# A nanobody against Shigella flexneri RfbJ

The target is protein RfbJ from Shigella flexneri, and the sequence used may be just one domain of it. The site combines helical surface with a stretch of β-strand and nearby loops.

Target sequence: MYHSFNIAVIIPCYNEQKAIAKVINDFKTNIPTASIYVFDNNSTDSTAQVAEDAGATVHSVPLKGKGNVVRRMFSDVDADIYLMVDGDDTYDASSAPEMINHLIKNQLDMVVGCRQENGDQNTYRKGHR

Starting nanobody: EVQLVESGGRLVRTGGSLRLSCAASGDTSKIILMGWFRQAPGKEREVVAEIDSGSSYTWHADFVKGRFTISRDNAKNTVYLQMNSLKPEDTAVYYCAAISAIRASAFKMHWGQGTQVTVSS

Here is the predicted structure of the unmutated complex.
């Protein structure tokens, strides 16, 4: 069974109407194939609308905490790899491609025995989920 | 390198019961949440239930609440789905899933191969 790698960028966000569009656009530039999700923590400003206009999928996630974000992305976001980043424009999006490539390479290297610790889950190619 | 193997899926009659098992192996220390999804032919995959590593958090979708119960045997690294009062609508391939924390802000989803549950009318 083969699957392709899908990357999701998960941006938990509260009242960041001024920064969120730039964060979304930065990740679009640095990881063009990633799907971008804003997990809106019941913002009272225009955050949700600005995020949607910038091309992100917006989910309402009113409960606070990283654990609640993980539960919602597990249930609601179909991806192989999740990158959780803040919506306040303090994250360096240019570092994400190298990290993701390293994670994917480690999955592939289990077949070749690189790192010598593992058999991993099969490298997943689209064709089956 | 997490591996998930489901077992227990079979044909059962309406109103019957079934227990699914999911054995996790490999680098399981980084798993933070496990659960069950299901997918019927031609439908989108949907979450059924989830449980955290410490078994302090469980959640069940409304469409199975009161009928299905997720549980975990930490000694065996195995998650179960007890399925009672089965309906034809429960017919699907059931997938075990786990999410592991690779880094503080990076997570990976892992899937089993699936086990078929068929509920006859």
């Amino acid at each position: 069974m083969y699957h392709s790698f899908n990357i999701a960028v998960i941006i938990p966000c509260y009242n960041e109407q001024k920064a969120i569009a730039k964060v979304i656009n930065d990740f679009k530039t640095n990881i063009p194939t990633a799907s971008i999700y804003v997990f809106d923590n019941n913002s009272t400003d225009s955050t949700a609308q600005v995020a949607e206009d910038a091309g992100a999928t917006v989910h309402s996630v009113p409960l606070k905490g990283k654990g609640n974000v993980v539960r919602r992305m597990f249930s609601d976001v179909d991806a192989d790899i999740y990158l959780m980043v803040d919506g306040d424009d303090t994250y360096d999006a240019s570092s994400a491609p190298e990290m993701i490539n390293h994670l994917i390479k480690n999955q592939l290297d289990m077949v070749v025995g690189c790192r010598q610790e593992n058999g991993d889950q099969n490298t997943y190619r689209k064709g089956h989920r | 390198e997490v591996q998930l193997v489901e077992s227990g899926g079979r044909l059962v009659r309406t109103g019957g019961s079934l227990r699914l098992s999911c054995a996790a192996s490999g680098d399981t220390s980084k798993i933070i949440l496990m659960g069950w999804f299901r997918q019927a032919p031609g439908k989108e995959r949907e979450v059924v239930a989830e449980i955290d590593s410490g078994s302090s958090y469980t959640w069940h979708a409304d469409f199975v609440k009161g009928r299905f119960t997720i549980s975990r045997d930490n000694a065996k690294n195995t998650v179960y789905l007890q399925m009672n009062s089965l309906k034809p609508e429960d017919t699907a391939v059931y997938y075990c899933a786990a999410i592991s924390a690779i880094r503080a802000s990076a997570f990976k989803m892992h899937w089993g191969q699936g086990t078929q549950v068929t509920v006859s009318s």

All structures and binding outcomes here are computed, not measured. Numbering runs sequentially along each chain, without an antibody scheme.

At the start, binder Leu33, Phe37, Glu50, Ala97, Ile99 and Met109 surround target Phe74. In CDR3, Ser105, Phe107 and Met109 make backbone-to-backbone hydrogen bonds with target Met84, Tyr82 and Asp80, respectively. Every swap is in the binder, and each candidate is built on the running best.

## CDR3 and its CDR1 neighbour

Following Ile102Leu, predicted binding is enhanced, and this candidate becomes the running best. Both side chains rest against target Leu103. Moving the branch away from the backbone may ease the fit, but the contacts alone do not explain the gain.

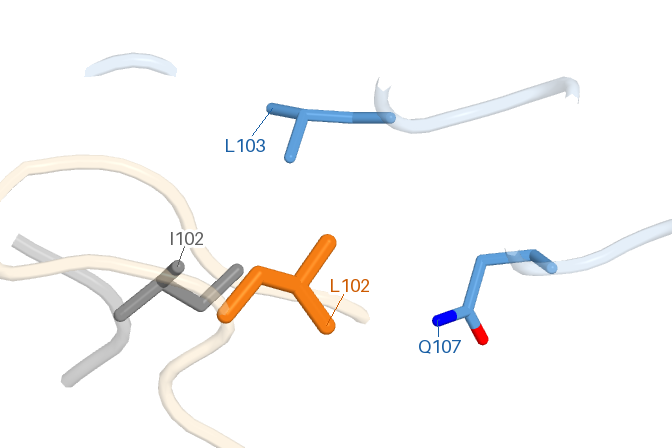
Ile102Leu beside target Leu103 and Gln107, with the old side chain gray, the new one orange and target residues blue. In every panel, a dashed line is a polar contact in that particular model; some don't hold up in repeat predictions, and the text doesn't count them.

After Ala104Pro + Met109Lys, the binder shows a large loss in predicted affinity, and both swaps are dropped. Binder Ala104 had a backbone hydrogen bond to target Lys66, while Met109 lay against target Phe74 and Tyr82. Now the binder cannot be placed reliably. Proline may distort the loop, or lysine may bring charge into a hydrophobic patch; the pair does not tell us which.

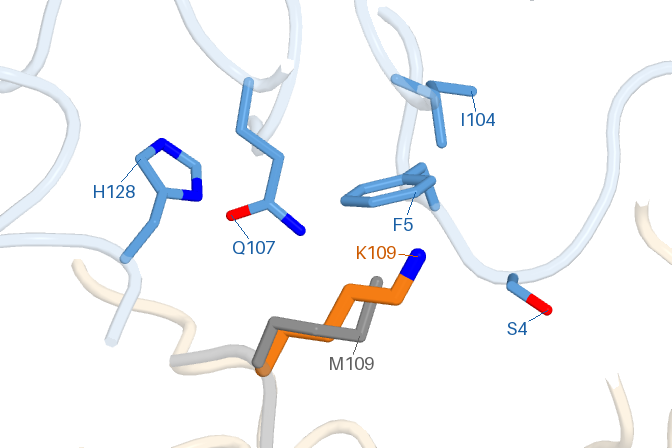
Met109Lys, with the old binder overlaid on the new pose, near target Phe5, Ile104, Gln107 and His128.

Were the binder to take on Ile32Phe + Ala106Lys, the predicted result would be a large loss of binding, so neither is kept. Binder Ile32 touches target Val70, and Ala106 grazes target Tyr82, Leu83 and Leu103. With the swaps, no trustworthy pose emerges. Either the ring's bulk or a charge among these nonpolar neighbours could be responsible.

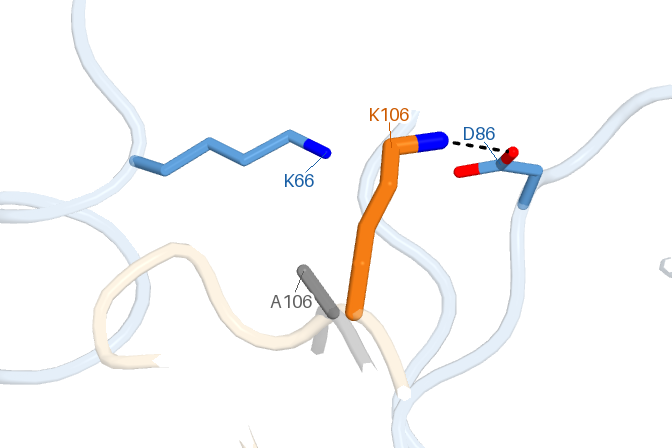
Ala106Lys, with the old binder overlaid on the new pose, near target Lys66 and Asp86.

His110Ser is predicted to make the binder neither tighter nor looser, and histidine stays. It only brushes target Gln107, and serine finds no lasting partner, suggesting a peripheral position. Contacts shift elsewhere without net benefit.

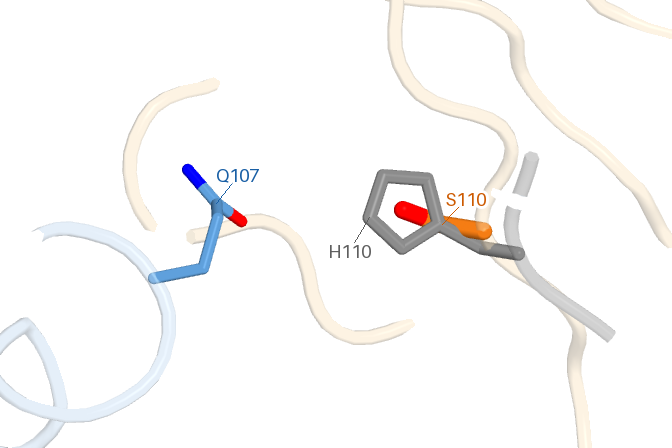
His110Ser beside target Gln107.

## Around target Phe74 and the strand

If Ile99Leu + Arg103Gly is engineered in, the target is expected to find the binder a slightly tighter partner, and both swaps carry forward. Binder Leu99 retains target Phe74 and Tyr82 but lets go of Met73, while glycine gives up the arginine's contacts with target Met99 and Leu103. Elsewhere, binder Phe37 gains target Ser75, and Ile32 eases away from target Val70. Fewer contacts hardly explain a gain; perhaps the loop sits with less strain.

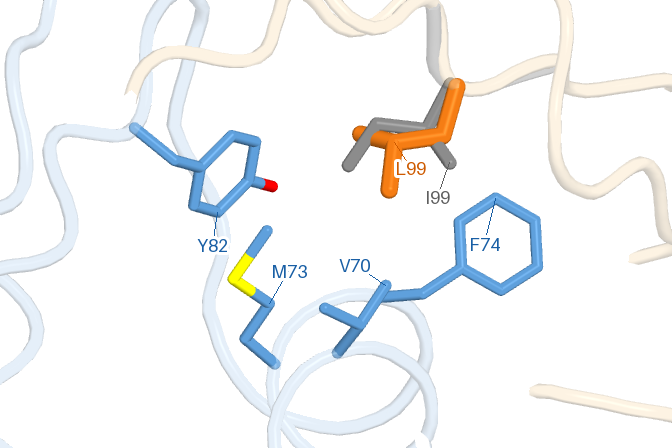
Ile99Leu, with the old binder overlaid on the new pose, among target Val70, Met73, Phe74 and Tyr82.

Following Ser105Gly, modelled binding is slightly enhanced, and glycine joins the running best. The backbone hydrogen bond to target Met84 survives, as it needs no side chain. Binder Ala104 trades its bond to target Lys66 for packing against Met99, so glycine may let the loop settle differently.

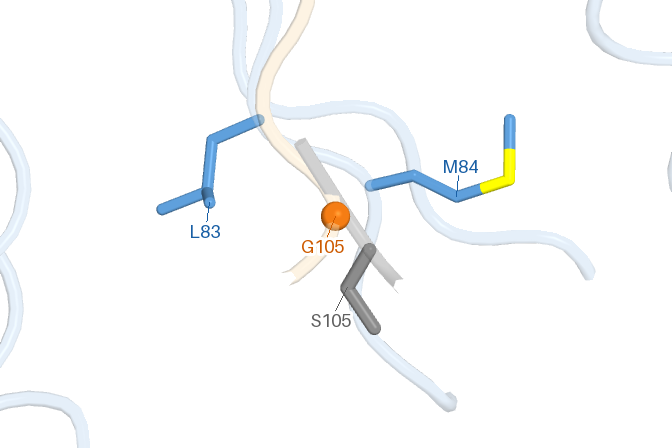
Ser105Gly beside target Leu83 and Met84.

After Glu50Lys + Met109Ile, the binder shows a slight gain in computed affinity, and both are retained. In CDR2, Lys50 still lies against target Phe74 and adds hydrogen bonds to target Ser75 and the Arg71 backbone. Binder Ile109 preserves methionine's aromatic contacts and backbone bond while adding packing against target Asp80, although binder Phe107 loses target Met84. Either swap could supply the benefit.

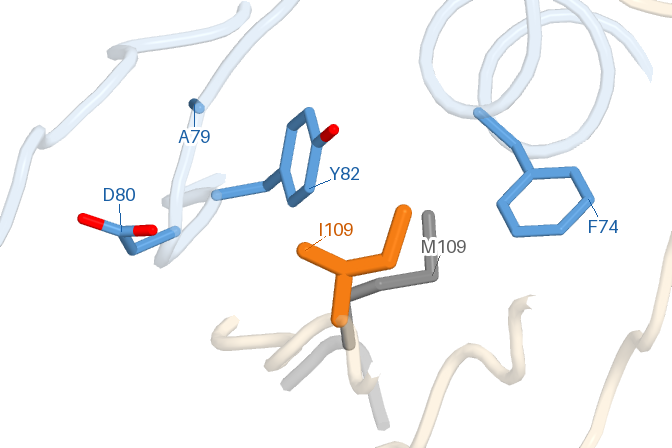
Met109Ile among target Phe74, Ala79, Asp80 and Tyr82.

Were the binder to take on Ala106Ile, we would expect essentially no change in binding, so alanine remains. Where alanine skims the surface, isoleucine reaches target Leu83, Met99, Ile100 and Leu103. There appears to be room for a larger hydrophobic group, but no clear reward for filling it.

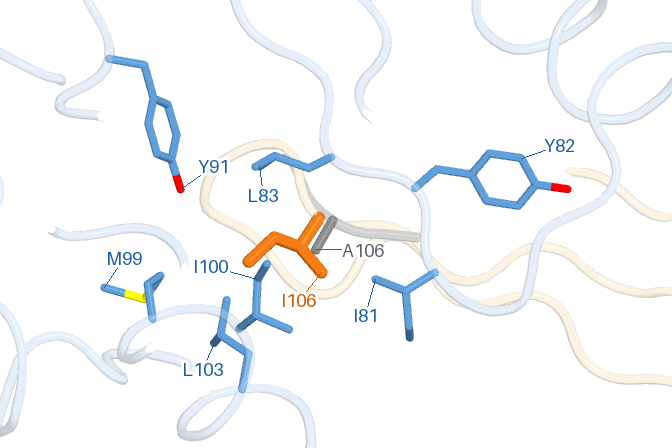
Ala106Ile with target residues including Leu83, Met99, Ile100 and Leu103.

Ile32Val + Lys50Glu is predicted to make a looser binder than the running best and is discarded. Binder Ile32 by now scarcely reaches target Val70, and valine has no stable contact. Glu50 keeps target Phe74 and the Ser75 hydrogen bond but loses the bond to the Arg71 backbone, plausibly because glutamate cannot donate to a carbonyl. That points toward lysine, though neither candidate changing position 50 isolates it.

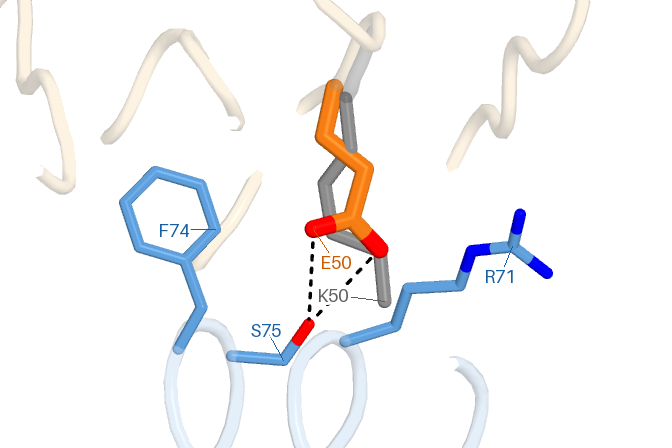
Lys50Glu beside target Arg71, Phe74 and Ser75.

If Phe107Gln is introduced, the target is expected to find the binder a slightly looser partner, so phenylalanine stays. Its ring contacts target Val70, Met73 and Tyr82, whereas glutamine packs only against Met73. The backbone bond to Tyr82 persists, which may soften the cost of putting a polar group on this hydrophobic surface.

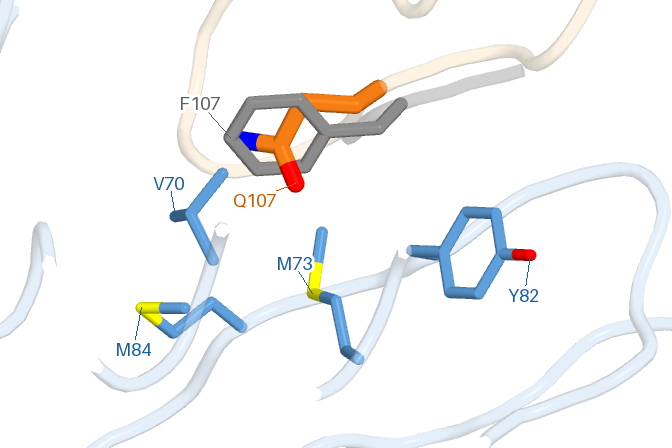
Phe107Gln among target Val70, Met73, Tyr82 and Met84.

## The helical surfaces at target Arg71 and Met99

Following Leu33Ile, predicted binding is essentially unaltered, and leucine is retained. Isoleucine keeps this CDR1 position against target Arg71 and Phe74 and adds Val70, while binder Asp52 gains a salt bridge to Arg71. Despite those additions, the two isomers seem to serve equally well.

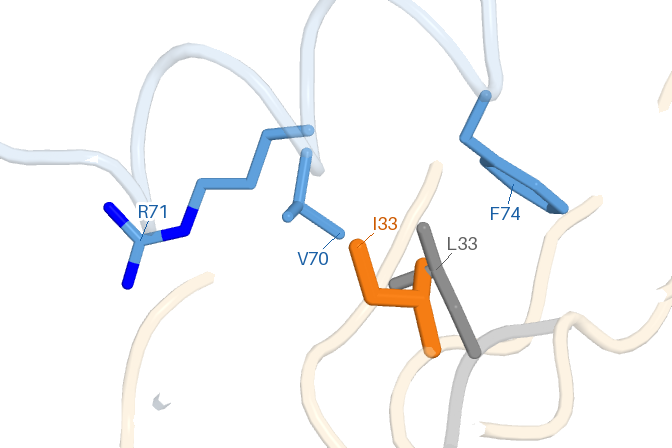
Leu33Ile beside target Val70, Arg71 and Phe74.

After Ala106Met, the binder shows rough parity in modelled affinity with the running best, which stands. Methionine extends beyond alanine's glancing contacts to lie against target Met99, Ile100 and Leu103. Binder Leu102 and Ala104 meanwhile lose target Gln107 and Met99, respectively, possibly offsetting the new packing.

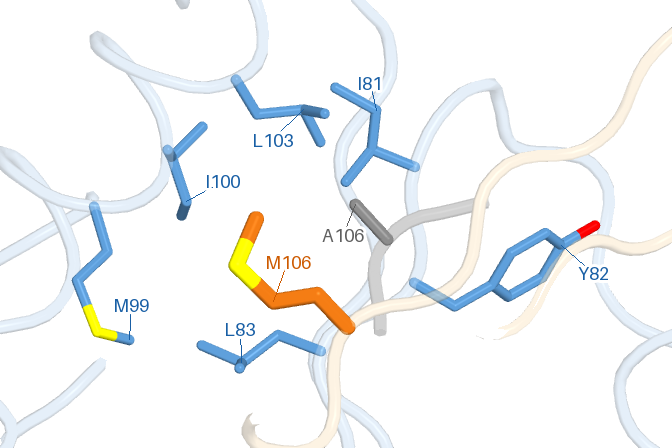
Ala106Met with target residues including Met99, Ile100 and Leu103.

Were the binder to take on Gly103Ala, computed binding would hardly change, so glycine stays. Glycine lightly touches target Leu103, while alanine meets target Asp120 and Thr123. A methyl group against these polar residues probably offers little.

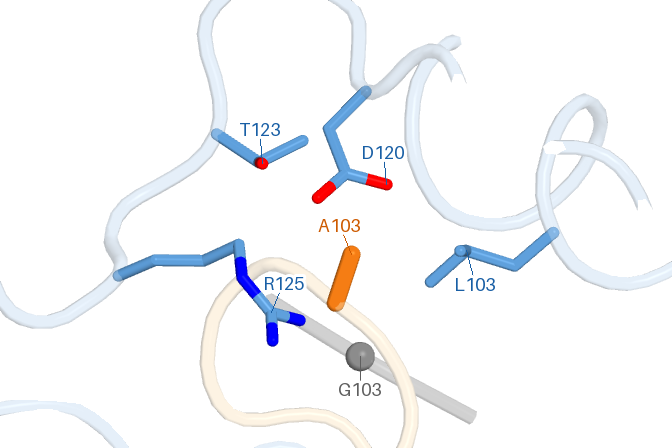
Gly103Ala with target Leu103, Asp120, Thr123 and Arg125.

Gly105Ile is predicted to leave the binder neither tighter nor looser and is not adopted. Isoleucine keeps the backbone bond to target Met84 and adds packing against Tyr91 and Met99. Losses elsewhere, including the salt bridge from binder Arg45 to target Asp78, may cancel this. Glycine's flexibility therefore seems not to be required, leaving its small advantage over serine unexplained.

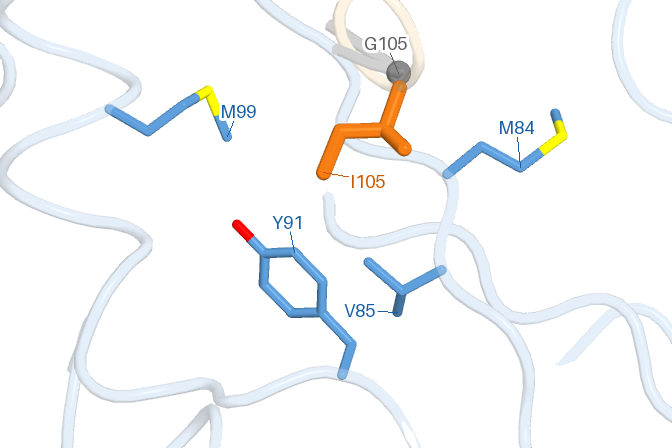
Gly105Ile among target Met84, Val85, Tyr91 and Met99.

## The whole interface

The best design carries Glu50Lys + Ile99Leu + Ile102Leu + Arg103Gly + Ser105Gly + Met109Ile. It is predicted to bind far better than the start, with a confidently modelled interface.

Final nanobody: EVQLVESGGRLVRTGGSLRLSCAASGDTSKIILMGWFRQAPGKEREVVAKIDSGSSYTWHADFVKGRFTISRDNAKNTVYLQMNSLKPEDTAVYYCAALSALGAGAFKIHWGQGTQVTVSS

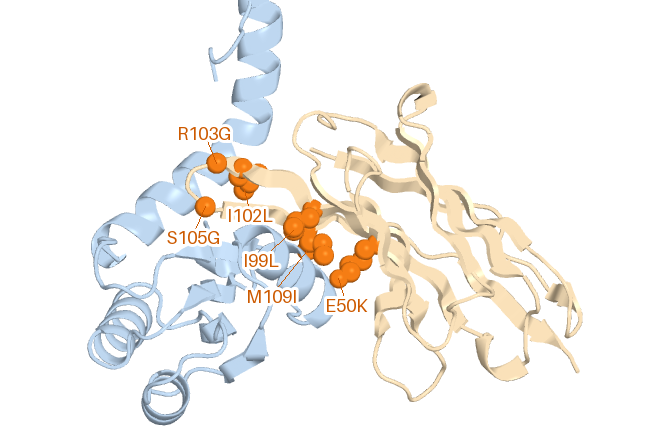
The final complex, with the target pale blue, the binder pale orange and side chains that differ from the start as orange spheres.

The predictions favor a hydrophobic collar around target Phe74, formed by binder Leu33, Phe37, Ala97, Leu99 and Ile109, and a CDR3 backbone paired through positions 105, 107 and 109 with target Met84, Tyr82 and Asp80. Single swaps support leucine over isoleucine at binder position 102 and, more modestly, phenylalanine over glutamine at 107 and glycine over serine at 105. The hydrogen-bond donor Lys50, like Leu99, Gly103 and Ile109, has support only from paired swaps.

Small residues suffice at binder positions 103, 105 and 106, where extra nonpolar bulk adds contacts without improving predicted binding. The combinations most to avoid are Ala104Pro + Met109Lys and Ile32Phe + Ala106Lys. Each puts lysine at a position facing hydrophobic target surface, though the proline or the larger ring may bear some or all of the blame.